An arginine on a helix of the target, a stress-response A/B barrel domain-containing protein from Actinomycetota, sits against several side chains of an antibody Fv's CDR-H3 loop. The structures here are modeled, so read every effect on binding as a prediction rather than a measurement.

Target: MIRNVVLAKLKTGYDVAEVEQIQQGLRNLDCPGTRRYTVGSDAGLREGNWDFVIVADFEDTAAYQGYDEDTEHNRLRSRLAPFIDQVARAQFELPDS

Starting Fv: VH: EVQLVQSGAEVKKPGSSVKVSCKASGYTFTKHPMHWVRQAPGQGLEWIGEIIPKYGTTKYNQKFKDRATLTVDKSTSTAYMELSSLRSEDTAVYYCARKNGGWFYRVLDVWGQGTLVTVSS VL: DIQMTQSPSSVSASVGDRVTITCKASQSIEIFLAWYQQKPGKSPKLLIYKFGGLQSGVPSRFSDSGSGTDFTLTISSLQPEDFATYFCQQHFKSPFTFGGGTKVEIK

Predicted starting complex, target first:
Amino acid sequence: MIRNVVLAKLKTGYDVAEVEQIQQGLRNLDCPGTRRYTVGSDAGLREGNWDFVIVADFEDTAAYQGYDEDTEHNRLRSRLAPFIDQVARAQFELPDS
Amino acid sequence: EVQLVQSGAEVKKPGSSVKVSCKASGYTFTKHPMHWVRQAPGQGLEWIGEIIPKYGTTKYNQKFKDRATLTVDKSTSTAYMELSSLRSEDTAVYYCARKNGGWFYRVLDVWGQGTLVTVSS
Amino acid sequence: DIQMTQSPSSVSASVGDRVTITCKASQSIEIFLAWYQQKPGKSPKLLIYKFGGLQSGVPSRFSDSGSGTDFTLTISSLQPEDFATYFCQQHFKSPFTFGGGTKVEIK
């Protein structure tokens, strides 16, 4: 199982309503092999945190690749791109259940 | 310095196979997918496929999926592309290229020097 | 497969000229286009892609524009080292297809 973690820092003055709609679009994705998909804004518990987080679990690397190439996912990425200052991401292997 | 160094030119007969090597240096081999692209003489570029070195996971252009095989040797940081059942139209320069671009993108930021494969009787 | 159509196939230009190369996708690829430069006998070199900025060592005279199906690469003031063939590539959906190339030649 592959866990995908994405952290994004957004540009000052980004369109909050648009980003929230993009997040809802991400939650509504139906990519084969997705086990869990969680996306949201930072909870504000500590100064210096980035703004936007995705944590997602995929059955295997092929499921991750299908997600990475998914048409609706890439449409959402395209809408999000103008608001991105920085992105950090990693994928790492989890034991199956 | 990031480098991709490919094996030398090859001359092959129709119906045979070729295996091109691509040795990576200057970066962590398992952190970047490797792509393969070819360029026929005087023509444009054609995407063959990609491999994720850590897991050996592959994706192929459907045009090549029955004839192309992508592999890696993690211990030598070397990627391989094998093409079987060669035809004269397979005469091309074959490139390996490293994928980069973060969350959004699948761009090819470092390319090997190319390997000419000539298929003739 | 997504077809990428480049125009012109070649252009003759002088040092200092503004050069514009176009790339058209057969369907929307959103923002997911990259531009490569290839000099004779050399491998392609990544130049620029949308929101990714210029790659290290790429001069600021290179810029890109467009989204959806119609994209352009602009060289604002052509330099001697810019005489090369330029390719676009969509990286939206596999197979990740390339344009046919545009050769920029000295006039």

H: and L: mark the antibody's heavy and light chains, each numbered sequentially, and unprefixed residues belong to the target. Each mutant is built on and compared with the template, the best design so far.

Problem: What does H:K59Y do in CDR-H2?

Solution: It underperforms heavily in silico. H:Lys59 forms a salt bridge with Glu69, which neutral tyrosine cannot replace. That loss is a plausible cause, though the mutant yields no reliable pose.

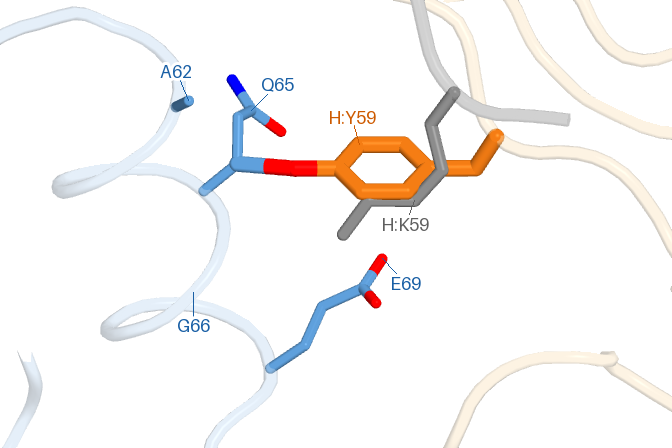
H:K59Y near Gln65 and Glu69, with the old side chain gray, the new one orange and target residues blue. Each close-up shows one of several predicted models, with close polar atoms joined by dashes; the text follows the consensus of the predictions, so the two can differ.

Problem: How does H:T58D, one position earlier, fare?

Solution: It roughly matches the template in silico. Neither threonine nor aspartate steadily touches the target, which may explain why the charge is tolerated. The mutation is not kept.

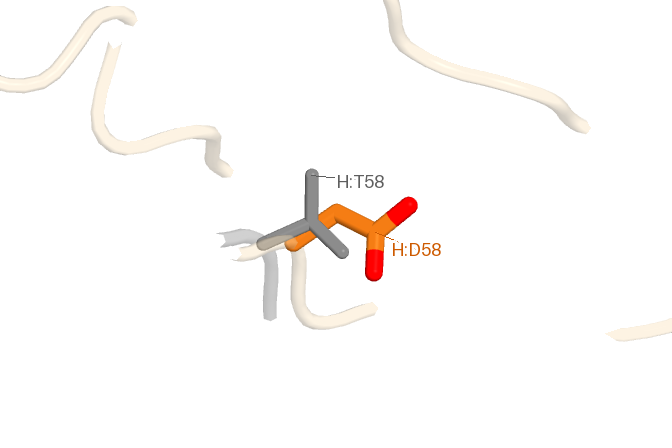
H:T58D, with no target residue close enough to draw.

Problem: What follows from H:R106H + L:S94K, in CDR-H3 and CDR-L3?

Solution: The pair performs about level in silico and is set aside. Histidine gives up arginine's salt bridge and hydrogen bond with Asp68, while lysine trades serine's hydrogen bonds to Glu69 for a salt bridge. Loss and gain may cancel.

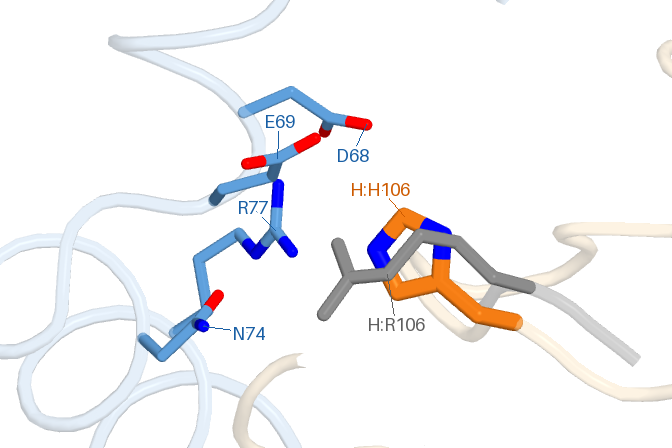
H:R106H near Asp68, Glu69 and Arg77.

Problem: Does L:F51Q in CDR-L2 make a difference?

Solution: Hardly any in silico, so the template stays. Phenylalanine rests against Ala81 and Pro82, whereas glutamine makes no lasting contact, suggesting that this patch contributes little.

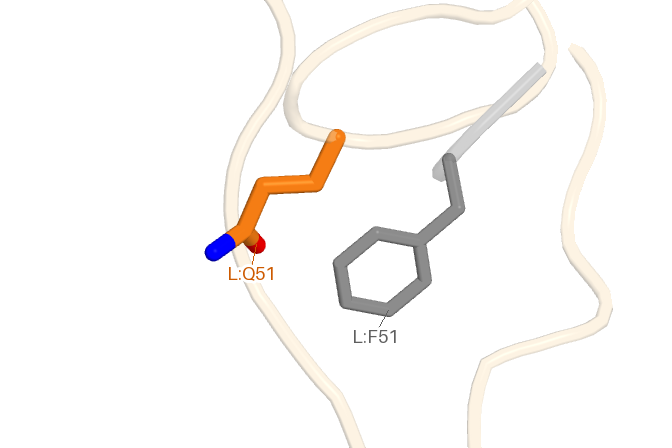
L:F51Q, with the old binder overlaid on the new pose and no target residue near enough to draw.

Problem: What about H:I52V + L:F32H, in CDR-H2 and CDR-L1?

Solution: This mutant underperforms in silico. In the template, isoleucine lies against Gln65 and phenylalanine against Asn74. Smaller side chains may cover them less well, but the pose is uncertain and neither mutation is isolated.

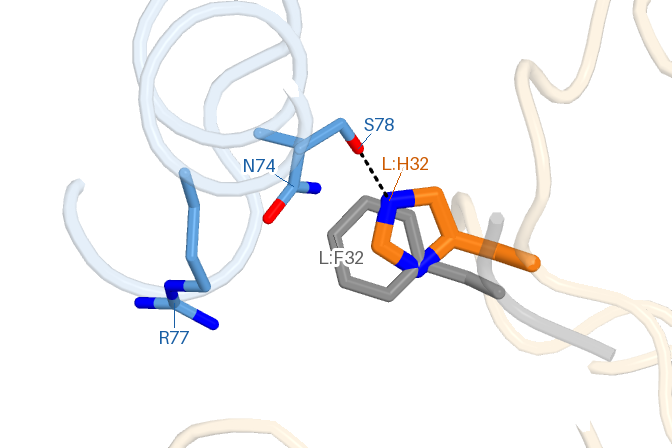
L:F32H near Asn74, Arg77 and Ser78.

Problem: How does H:I52S + L:F92N, in CDR-H2 and CDR-L3, compare?

Solution: In silico, it underperforms. Small polar groups replace the hydrophobic ones covering Gln65 (H:Ile52) and Thr71 and Asn74 (L:Phe92). Lost packing could be responsible, although there is no dependable pose to inspect.

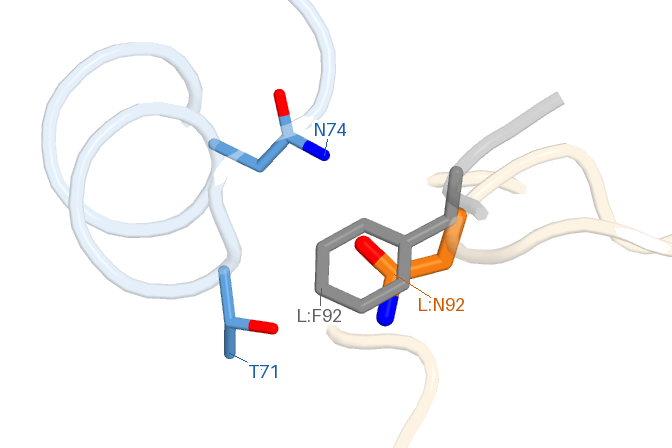
L:F92N near Thr71 and Asn74.

Problem: What happens with H:W103Q in CDR-H3?

Solution: Glutamine underperforms in silico. Tryptophan nestles among Val6, Ile54, Leu80, Val87, Arg77 and Arg89. The mutant cannot be placed confidently, but a flexible amide probably fills this largely hydrophobic pocket poorly.

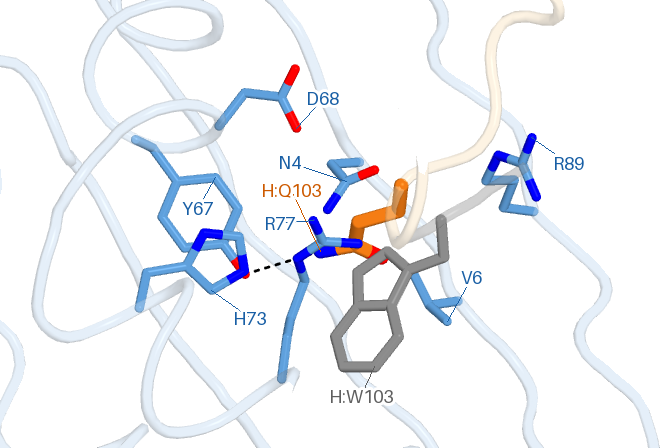
H:W103Q near Val6, Arg77 and Arg89.

Problem: What is the effect of H:K59F + L:F92Y?

Solution: It underperforms by a wide margin in silico. Phenylalanine cannot keep lysine's salt bridge to Glu69, echoing H:K59Y. With no trustworthy pose, the role of the added hydroxyl on the ring that met Thr71 and Asn74 is unclear.

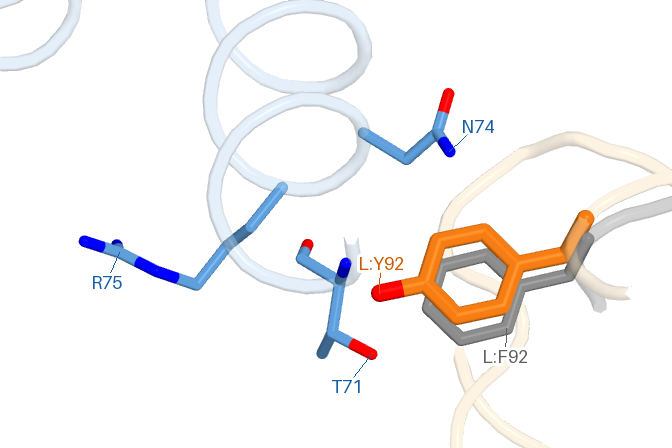
L:F92Y overlaid on the earlier pose, near Thr71, Asn74 and Arg75.

Problem: How does H:W103Y fare?

Solution: It outperforms in silico and becomes the template. Tyrosine retains Val6, Arg77, Val87 and Arg89 but loses Ile54, Leu80 and a backbone hydrogen bond to Arg77, while neighboring H:Phe104 now reaches Val87. Perhaps the smaller ring lets the loop settle better.

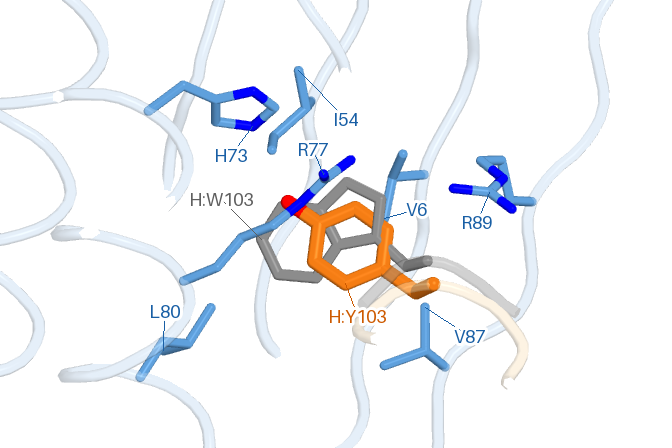
H:W103Y among Val6, Arg77, Val87 and Arg89.

Problem: What does L:S94T change?

Solution: Performance in silico is much the same, and serine stays. Serine hydrogen-bonds to Glu69 while threonine only grazes it, so that bond seems dispensable in this template.

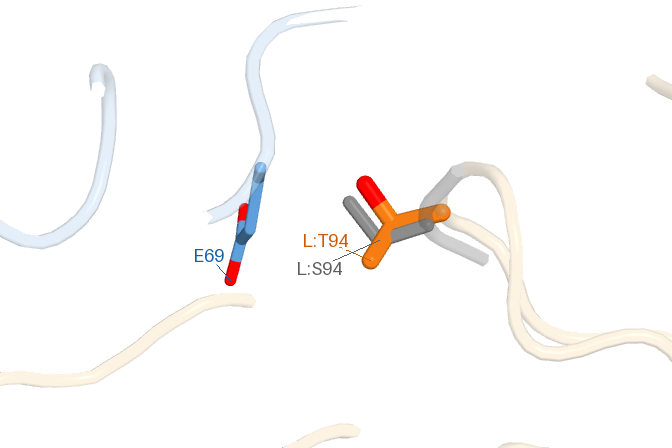
L:S94T beside Glu69.

Problem: What happens when H:Y103F removes the ring's hydroxyl?

Solution: The mutant underperforms in silico. Phenylalanine touches the same residues and even restores the backbone hydrogen bond to Arg77, so the contacts do not explain the result. The hydroxyl may suit a pocket bordered by arginines.

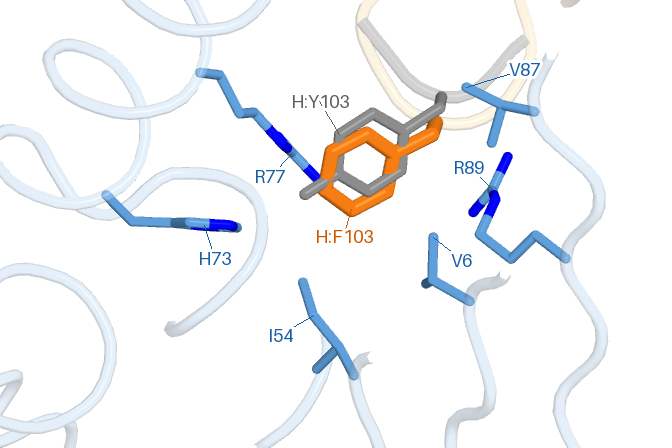
H:Y103F among Val6, Arg77, Val87 and Arg89.

Problem: How does H:Y55K + H:F104W, in CDR-H2 and CDR-H3, compare?

Solution: Together they underperform in silico. Lysine loses tyrosine's packing against Thr61 and Glu93 and its hydrogen bond to the latter, forming no salt bridge in return. Nearby contacts from H:Ile52 and H:Thr57 also vanish. Tryptophan keeps most of phenylalanine's neighbors, exchanging Ala81 for Leu80. Either mutation could be responsible.

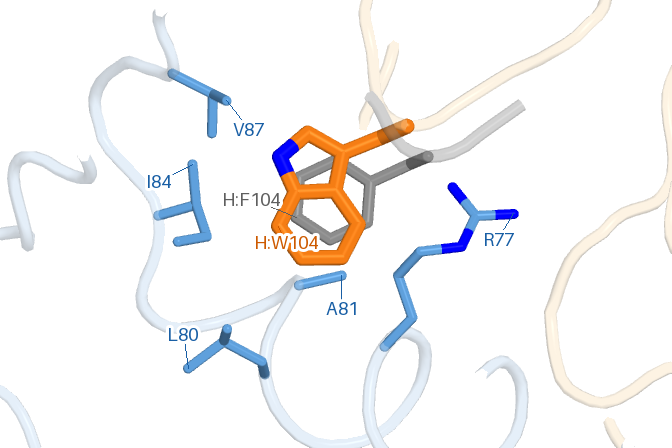
H:F104W near Arg77, Leu80, Ala81, Ile84 and Val87.

Problem: What comes of H:Y55F + L:F92M?

Solution: This pair strongly outperforms in silico and joins H:W103Y in the template. H:Phe55 drops the hydrogen bond to Glu93 but still lies against it and Thr61, and adds Ile2. Methionine keeps Asn74 and releases Thr71. Elsewhere, L:Phe32 gains Arg77 and L:Ser94 gains a backbone hydrogen bond to Glu69. Better nonpolar fit is plausible, but the credit cannot be divided.

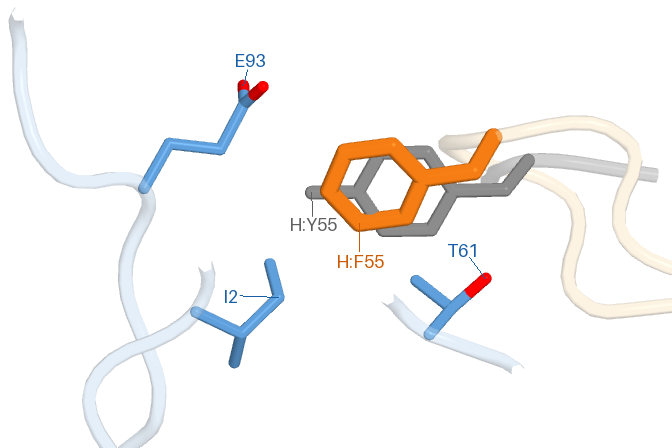
H:Y55F near Ile2, Thr61 and Glu93.

Problem: What does H:E50I + H:K59Y do within CDR-H2?

Solution: It underperforms the template in silico. Isoleucine removes a negative charge near Glu69 but finds no steady partner, and tyrosine leans on Gln65 instead of pairing with Glu69. H:Phe55 and H:Thr57 also lose interactions with Thr61. Relieving repulsion apparently cannot repay these losses.

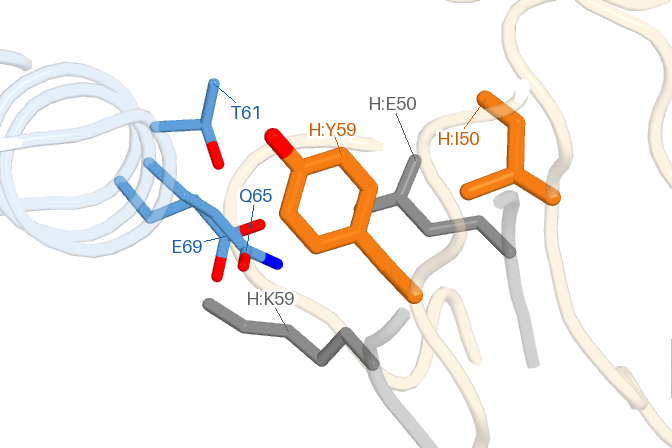
H:E50I + H:K59Y near Thr61, Gln65 and Glu69.

Problem: How does L:S94L fare?

Solution: Leucine underperforms sharply in silico. Serine's hydrogen bonds to Glu69 give way to a glancing contact, and heavy-chain interactions with Thr61 are lost. Threonine was tolerated with similarly little contact in an earlier template, so leucine's hydrophobic bulk beside a carboxylate may be the trouble.

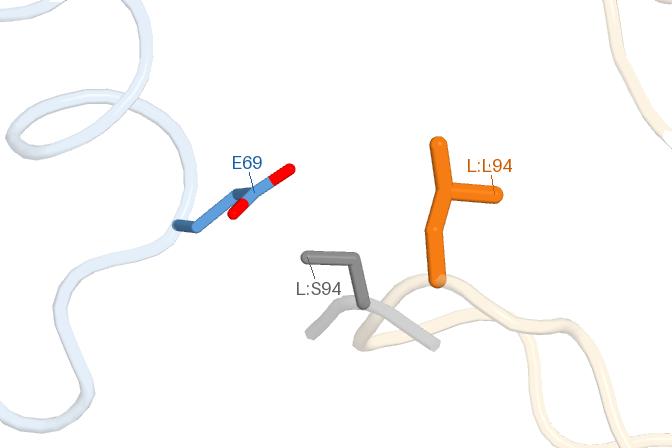
L:S94L beside Glu69.

Problem: What is the effect of H:Y103D?

Solution: In silico, it underperforms severely. Of tyrosine's partners, aspartate keeps only Val87, and H:Gly102 loses its backbone hydrogen bond to Arg89. No salt bridge forms with either arginine, suggesting that the pocket favors a ring over an opposite charge.

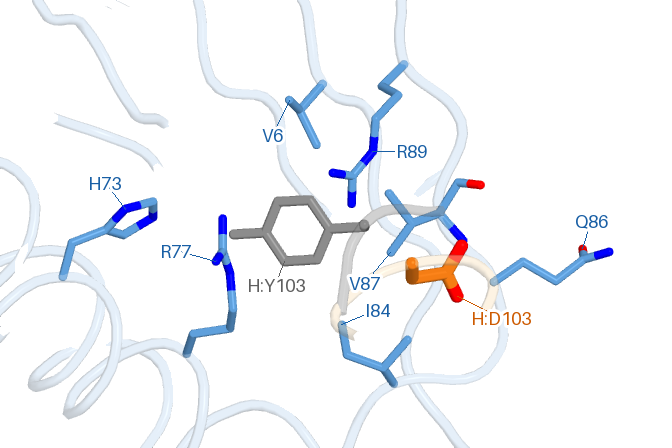
H:Y103D near Val6, Arg77, Val87 and Arg89.

Problem: What follows from L:F32L + L:M92H?

Solution: The mutant greatly underperforms in silico. Leucine keeps Asn74 but loses phenylalanine's reach to Arg77 and Ser78, while histidine retains methionine's contact with Asn74 and adds a hydrogen bond. Reduced coverage of the helix may outweigh that bond, though histidine could carry its own cost.

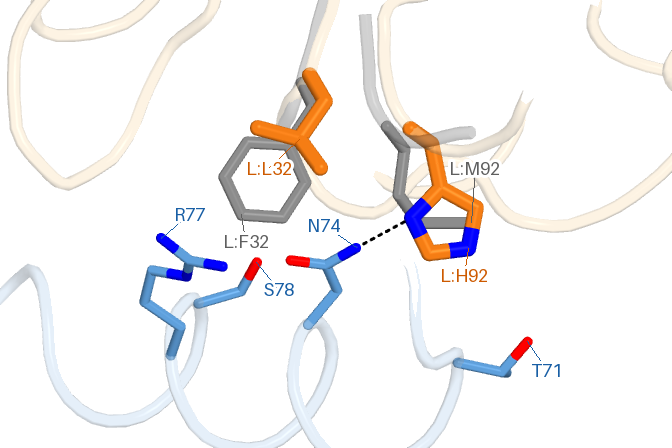
L:F32L + L:M92H near Thr71, Asn74, Arg77 and Ser78.

The best design overall carries H:Y55F + H:W103Y + L:F92M. It far outperforms the starting Fv in silico, with a confidently modeled interface.

Final Fv: VH: EVQLVQSGAEVKKPGSSVKVSCKASGYTFTKHPMHWVRQAPGQGLEWIGEIIPKFGTTKYNQKFKDRATLTVDKSTSTAYMELSSLRSEDTAVYYCARKNGGYFYRVLDVWGQGTLVTVSS VL: DIQMTQSPSSVSASVGDRVTITCKASQSIEIFLAWYQQKPGKSPKLLIYKFGGLQSGVPSRFSDSGSGTDFTLTISSLQPEDFATYFCQQHMKSPFTFGGGTKVEIK

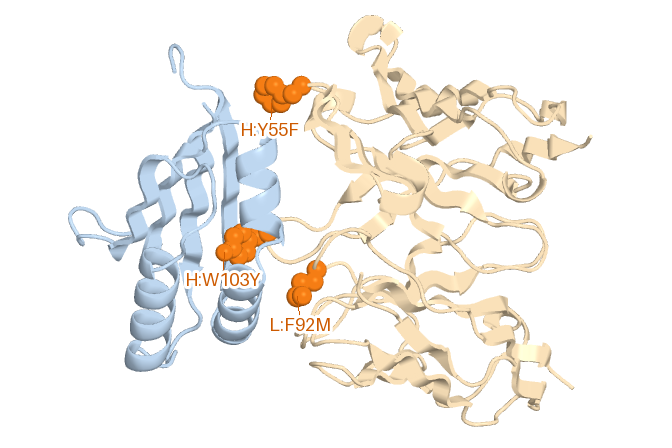
The whole final complex, with the target pale blue, the binder pale orange and the side chains of H:Y55F + H:W103Y + L:F92M as orange spheres.

For this target, the predictions favor an aromatic ring in the pocket formed by Val6, Arg77, Val87 and Arg89. H:Tyr103 is the best of those tried, with H:Phe104 alongside. Around Glu69, they favor positively charged H:Lys59 and a polar residue such as L:Ser94. They also favor nonpolar packing from H:Phe55 together with L:Met92, and keeping H:Ile52 and L:Phe32, although the evidence for these comes only from paired mutations.

H:Thr58 and L:Phe51 appear more forgiving. The changes predicted to be worth avoiding are glutamine or aspartate in the pocket, removal of the hydroxyl from H:Tyr103, an aromatic in place of H:Lys59, and leucine in place of L:Ser94.